# Designing a nanobody against a Caenorhabditis ankyrin-repeat protein

The target is an ankyrin-repeat-containing protein from Caenorhabditis, possibly a single domain of it. The binding site is a mostly helical surface near the start of the chain.

Target sequence: MPAAAEEKATAMLLQCIENGRVDILCSILSQMKNKADFHEQVDVICCSEGTLLHIAVTLDSTDTVSALLANGVNACVQNNEGKTAFQCCKSDAVRNAFVQEVLRAITMSK

Starting nanobody: QVQLQESGGGLVQAGGSLRLSCAASGSISSMYNMGWYRQAPGKQREFVAISTRWFRWDAGSVKGRFTISRDNAKNTVYLQMNSLEPEDTAVYYCNVFERKSEYWGQGTQVTVSA

Numbering runs sequentially along each chain rather than following an antibody scheme. Every structure and binding outcome here is computed, not measured.

The target offers nonpolar M12, I24 and I28, polar Q15, N19, S27 and Q31, and charged E18, R21 and D23. Every swap is in the nanobody, and each mutant is built from and compared with the incumbent, the best design so far.

## The contacts around target Q31 and R21

Is predicted binding impaired by W57->E/D58->F? Yes, severely, and no reliable pose emerges. In the starting CDR2, W57 lies against target M12, S27, I28 and Q31 and hydrogen-bonds to S27, while D58 bonds to Q31 through backbone. Glutamate probably suits that partly greasy patch poorly, though either swap could be responsible.

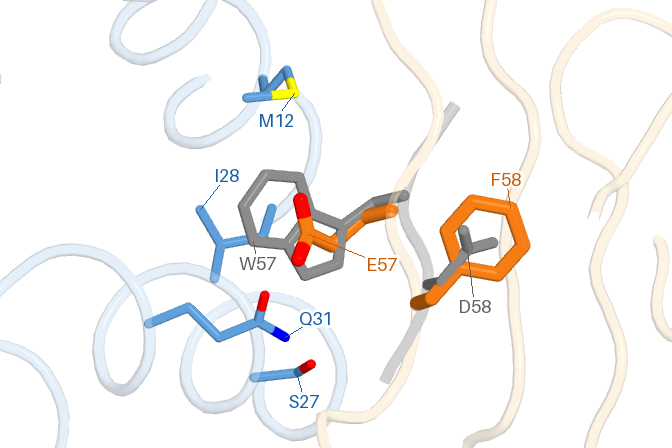
W57->E/D58->F laid onto the incumbent's pose near target M12, S27, I28 and Q31, with old side chains gray, new ones orange and target residues blue. Here and below, any dashes link polar atoms that lie close in one sampled model; only those that persist from model to model count as bonds in the text.

Would N95->E/E102->L be considered an affinity-maturing change? No, predicted affinity erodes sharply, leaving the pose uncertain. Both original CDR3 residues hold target R21, N95 by a hydrogen bond and E102 by a salt bridge. Leucine cannot form that bridge, and a glutamate at 95 apparently does not compensate.

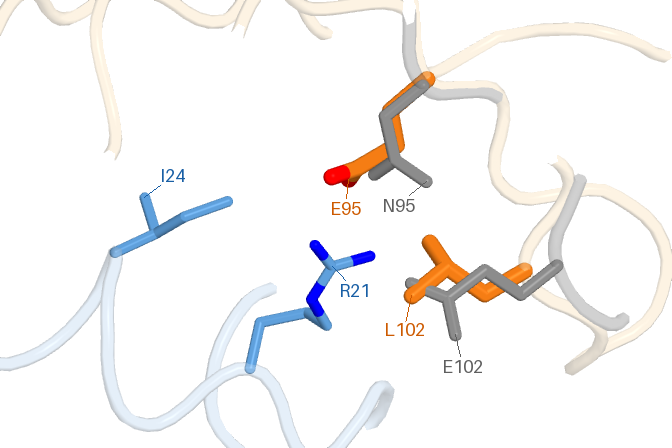
N95->E/E102->L laid onto the incumbent's pose beside target R21 and I24.

## The aromatic contacts and their neighbors

Might W54->L/F55->M/F97->Y be expected to bind more poorly? Yes, far more poorly, with no dependable pose. In CDR2, W54 rests on target Q15 and F55 on M12 and Q15; in CDR3, F97 covers N19, R21 and I24. Even conservative-looking swaps alter shape, and the blame cannot be divided among them.

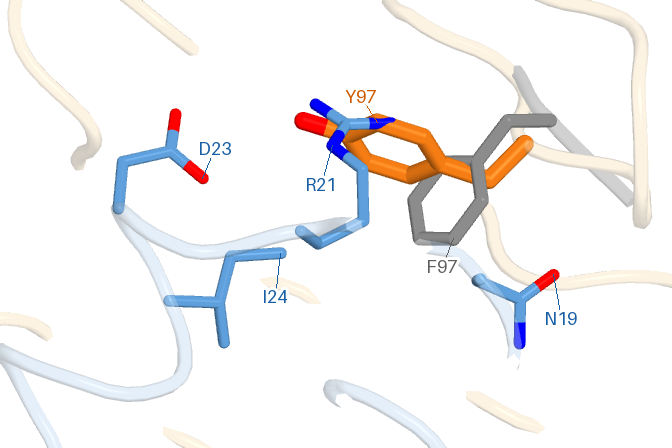
F97->Y laid onto the incumbent's pose among target N19, R21, D23 and I24.

Does modelled binding suffer from W54->Q/N95->D/F97->H? Yes, heavily, and the model cannot place the nanobody with confidence. Aspartate might seem a natural partner for target R21, but it arrives as the rings over Q15 and I24 give way to smaller, more polar groups.

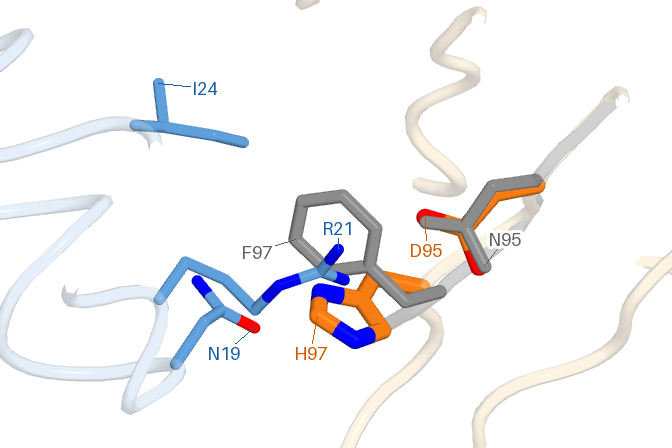
N95->D/F97->H laid onto the incumbent's pose near target N19, R21 and I24.

Would N33->G/I50->Y/D58->N mature affinity? No, computed affinity falls steeply, and no trustworthy pose remains. N33, in CDR1, only grazes target N19, whereas I50, in CDR2, sits against I24. A bulky tyrosine may crowd that contact, although the swaps at 33 and 58 could contribute.

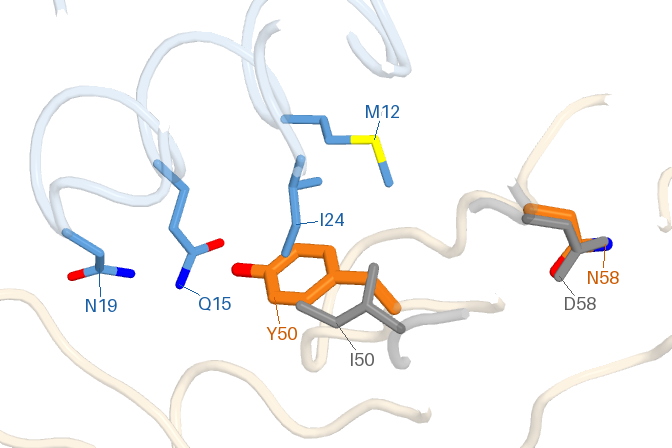
I50->Y/D58->N near target M12, Q15, N19 and I24.

Should we expect poorer binding from N33->D/F55->L/N95->F? Yes, much poorer, again without a settled pose. Phenylalanine cannot reproduce N95's hydrogen bond to target R21, which is one plausible cause. The mutant also puts a charge near N19 and removes a ring from M12.

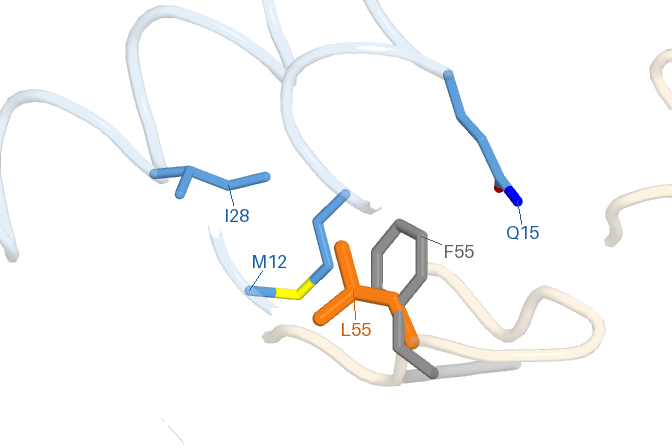
F55->L laid onto the incumbent's pose near target M12, Q15 and I28.

Is binding predicted to be impaired by W57->F/D58->E/E102->I? Yes, badly, and the pose is unresolved. Phenylalanine keeps a ring at 57 but has no donor for target S27, while isoleucine cannot pair with R21's charge. Two separate polar anchors may therefore go at once.

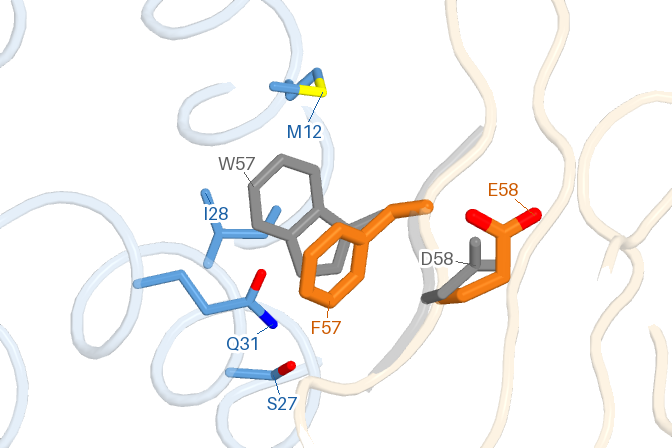
W57->F/D58->E laid onto the incumbent's pose near target M12, S27, I28 and Q31.

Would W57->S/F97->G/R99->L count as affinity maturation? No, it greatly erodes predicted affinity and yields no credible pose. Serine and glycine strip away the rings covering target I28 and I24, likely costing much buried surface. R99, in CDR3, bonds to N19 through backbone, so leucine's effect is harder to judge.

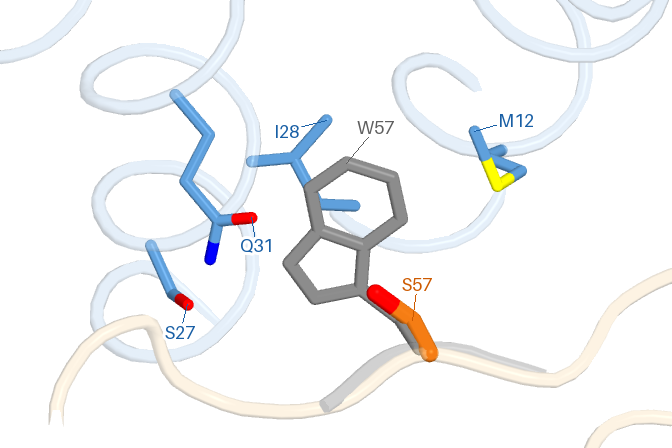
W57->S laid onto the incumbent's pose near target M12, S27, I28 and Q31.

## The surface around target M12 and Q15

Might T52->F/W54->T/E98->N bind more poorly? No; it is predicted to bind far better and becomes the incumbent. T52, in CDR2, hardly reaches target Q15, but F52 lies against Q15, C16 and I24. T54 replaces tryptophan's packing with a hydrogen bond to Q15, and N98, in CDR3, brushes N19 just as glutamate did.

Nanobody N33 also gains a bond to N19, while F97 leaves I24. Moving the bulk from 54 to 52 plausibly fills the interface better, though no swap is tested alone.

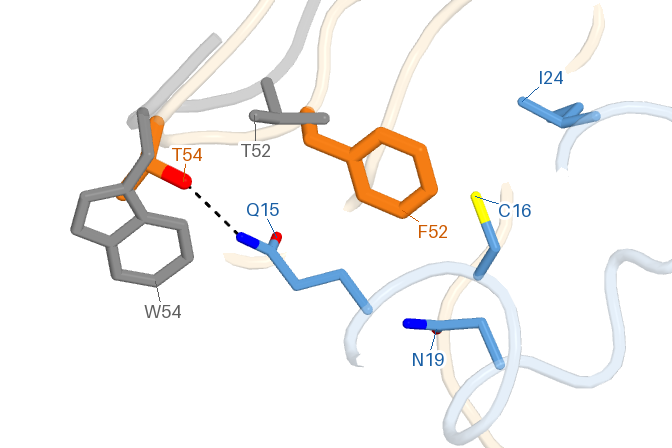
T52->F/W54->T near target Q15, C16, N19 and I24.

Is computed binding impaired by N33->L/R53->N? Yes, greatly. L33 leans on target Q15 instead of hydrogen-bonding to N19, and the pose shifts. Nanobody I50 and F52 reach M12 and F97 regains I24, but F52 loses C16 and I24, and T54 loses its bond to Q15. Position 53 makes no steady contact either way, so leucine's bulk is the likelier cause.

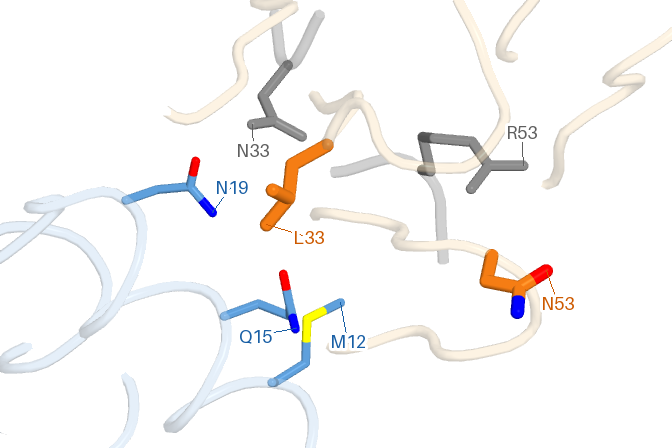
N33->L/R53->N near target M12, Q15 and N19.

## CDR1 and CDR2 along the target helices

Would M31->S/W57->H/D58->V be considered affinity-maturing? Yes, predicted affinity matures, making this the new incumbent. H57 keeps the hydrogen bond to target S27 and the packing on S27, I28 and Q31, but gives up M12. Like tryptophan, histidine offers a ring nitrogen that can donate a hydrogen bond. V58 retains the backbone bond to Q31, which needs no aspartate side chain.

Nanobody S31, in CDR1, skims Q15, where methionine had no steady contact. F52 moves from C16 and I24 to M12, F55 reaches A9, and N33 switches its bond from N19 to Q15. The gain belongs to the combination.

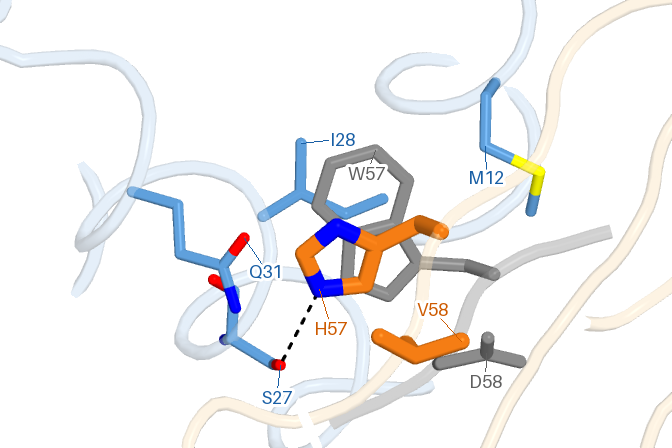
W57->H/D58->V near target M12, S27, I28 and Q31.

Might N33->G/R53->K/F55->L be expected to bind more weakly? No; binding should be similar, so the incumbent stays. G33 drops the bond to target Q15, and K53 loses arginine's faint touch on E7. L55 keeps M12 while exchanging A9 and I28 for K8 and A11, and F52 picks up N19. Neither the bond from 33 nor the ring at 55 seems essential here.

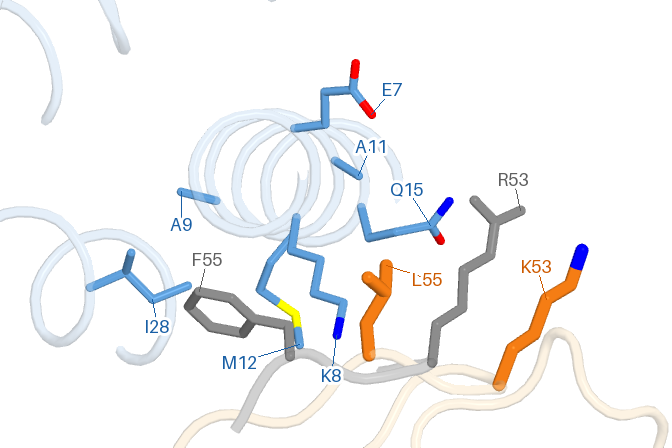
R53->K/F55->L near target E7, K8, A9, A11, M12, Q15 and I28.

Does S31->T/H57->Y/F97->Q impair predicted binding? Yes, drastically, with no convincing pose. Nanobody position 31 is peripheral, so suspicion falls on the others. Tyrosine's hydroxyl may be misplaced for target S27, and glutamine removes the ring over N19 and R21.

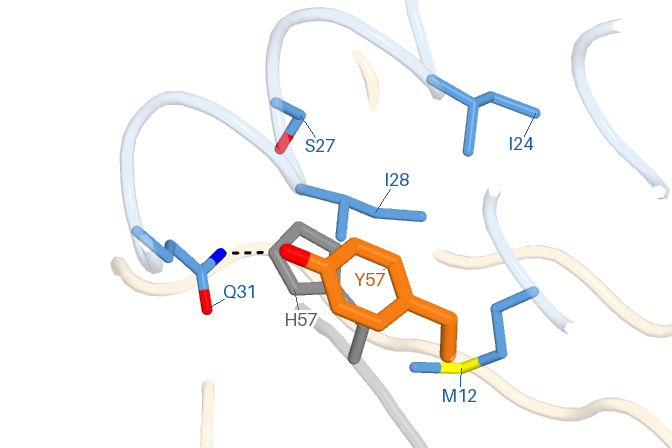
H57->Y near target M12, I24, S27, I28 and Q31.

Would I50->M/F55->E/N98->S mature affinity? No, modelled affinity stays about flat, and the incumbent stands. M50 adds target C16 to its contacts with M12 and I24. E55 loses I28 but lies along A9, A11 and M12, hydrogen-bonding to the backbone of A11 and M12. S98 remains marginal at N19, and H57 takes over F52's contact with M12. The gains and losses may simply cancel.

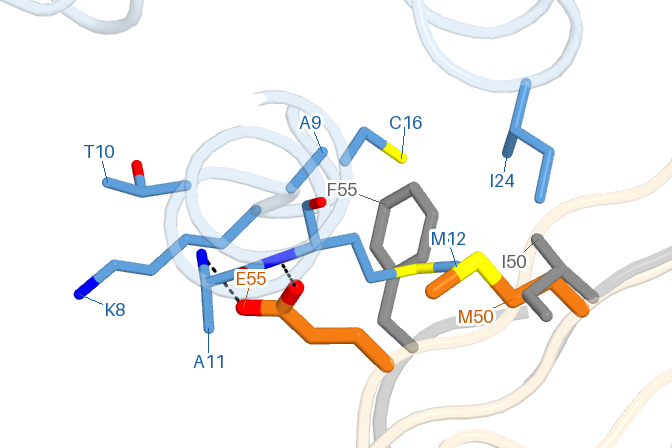
I50->M/F55->E near target K8, A9, A11, M12, C16 and I24.

Should N33->P/E102->D be expected to bind more poorly? No; it should bind better, and it takes over as incumbent. P33 trades a hydrogen bond to target Q15 for packing on M12 and Q15, while the shorter D102 keeps the salt bridge to R21. Compact proline may fit where leucine did not and may stiffen CDR1, but either swap could supply the gain.

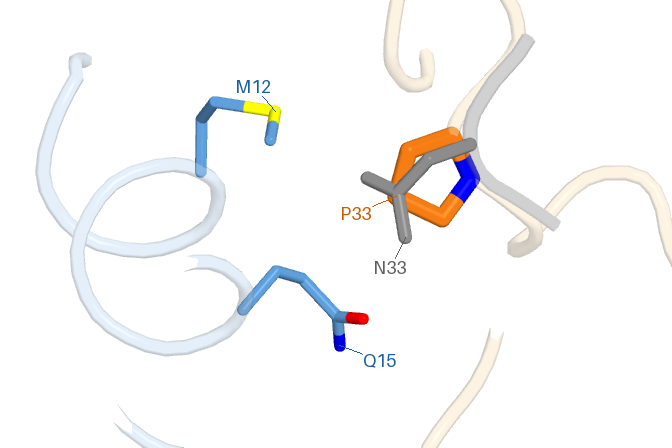
N33->P beside target M12 and Q15.

Is modelled binding impaired by F55->E/R56->T/H57->N? Yes, by a wide margin. E55 bonds to target M12's backbone and keeps K8 and M12, but loses A9 and I28. T56 merely grazes M12, where arginine had no steady contact, and P33 loses M12. N57 bonds to S27 and Q31 and still meets I28, yet lacks histidine's packing on S27 and Q31 and its bond to S27's backbone. Since E55 was tolerated earlier, losing the ring at 57 is a reasonable suspect.

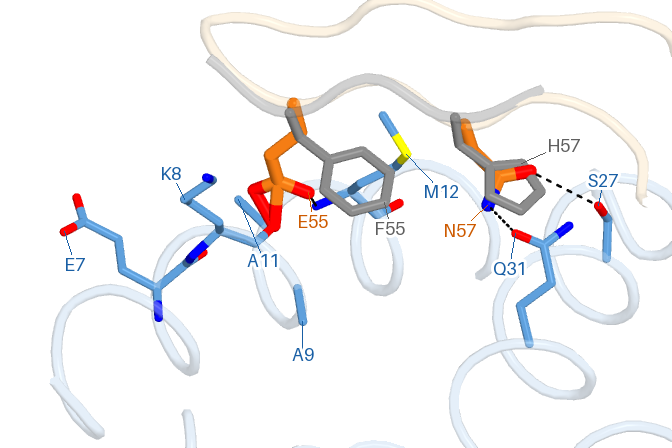
F55->E/H57->N near target K8, A9, M12, S27 and Q31.

## The whole interface

The best design overall carries M31->S/N33->P/T52->F/W54->T/W57->H/D58->V/E98->N/E102->D. It is predicted to bind far better than the start, with a confidently modelled interface.

Final nanobody: QVQLQESGGGLVQAGGSLRLSCAASGSISSSYPMGWYRQAPGKQREFVAISFRTFRHVAGSVKGRFTISRDNAKNTVYLQMNSLEPEDTAVYYCNVFNRKSDYWGQGTQVTVSA

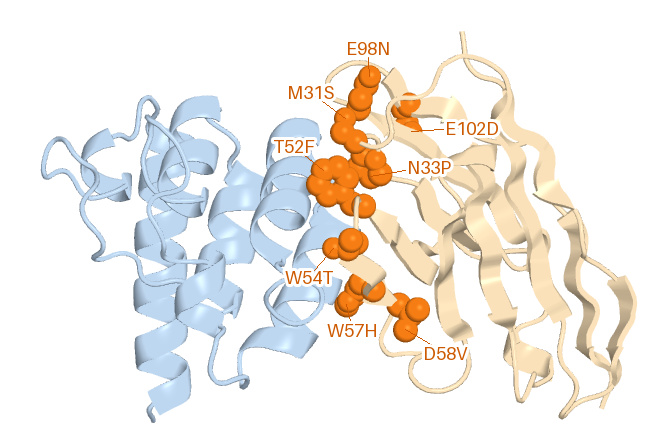
The final complex, with the target pale blue, the nanobody pale orange and side chains that differ from the start as orange spheres.

The predictions favor nonpolar cover for target M12 and I24, supplied by nanobody P33, I50, F52, F55 and framework F47. At 57 they favor a ring that can hydrogen-bond to target S27 while lying on I28 and Q31, with histidine in the best design. Positions 55 and 58 are more permissive.

Around target R21, they favor asparagine at 95, phenylalanine at 97 and an acidic residue at 102. Nearby, nanobody R99 pairs with target E18 and bonds to N19, and framework Y37 bonds to D23.

The predictions argue against replacing N95 or F97, removing the charge at 102, putting leucine at 33 or tyrosine at 50, and using anything at 57 that lacks a ring or a well-placed donor. Each of these appears only alongside other swaps, so they are cautions rather than proven causes.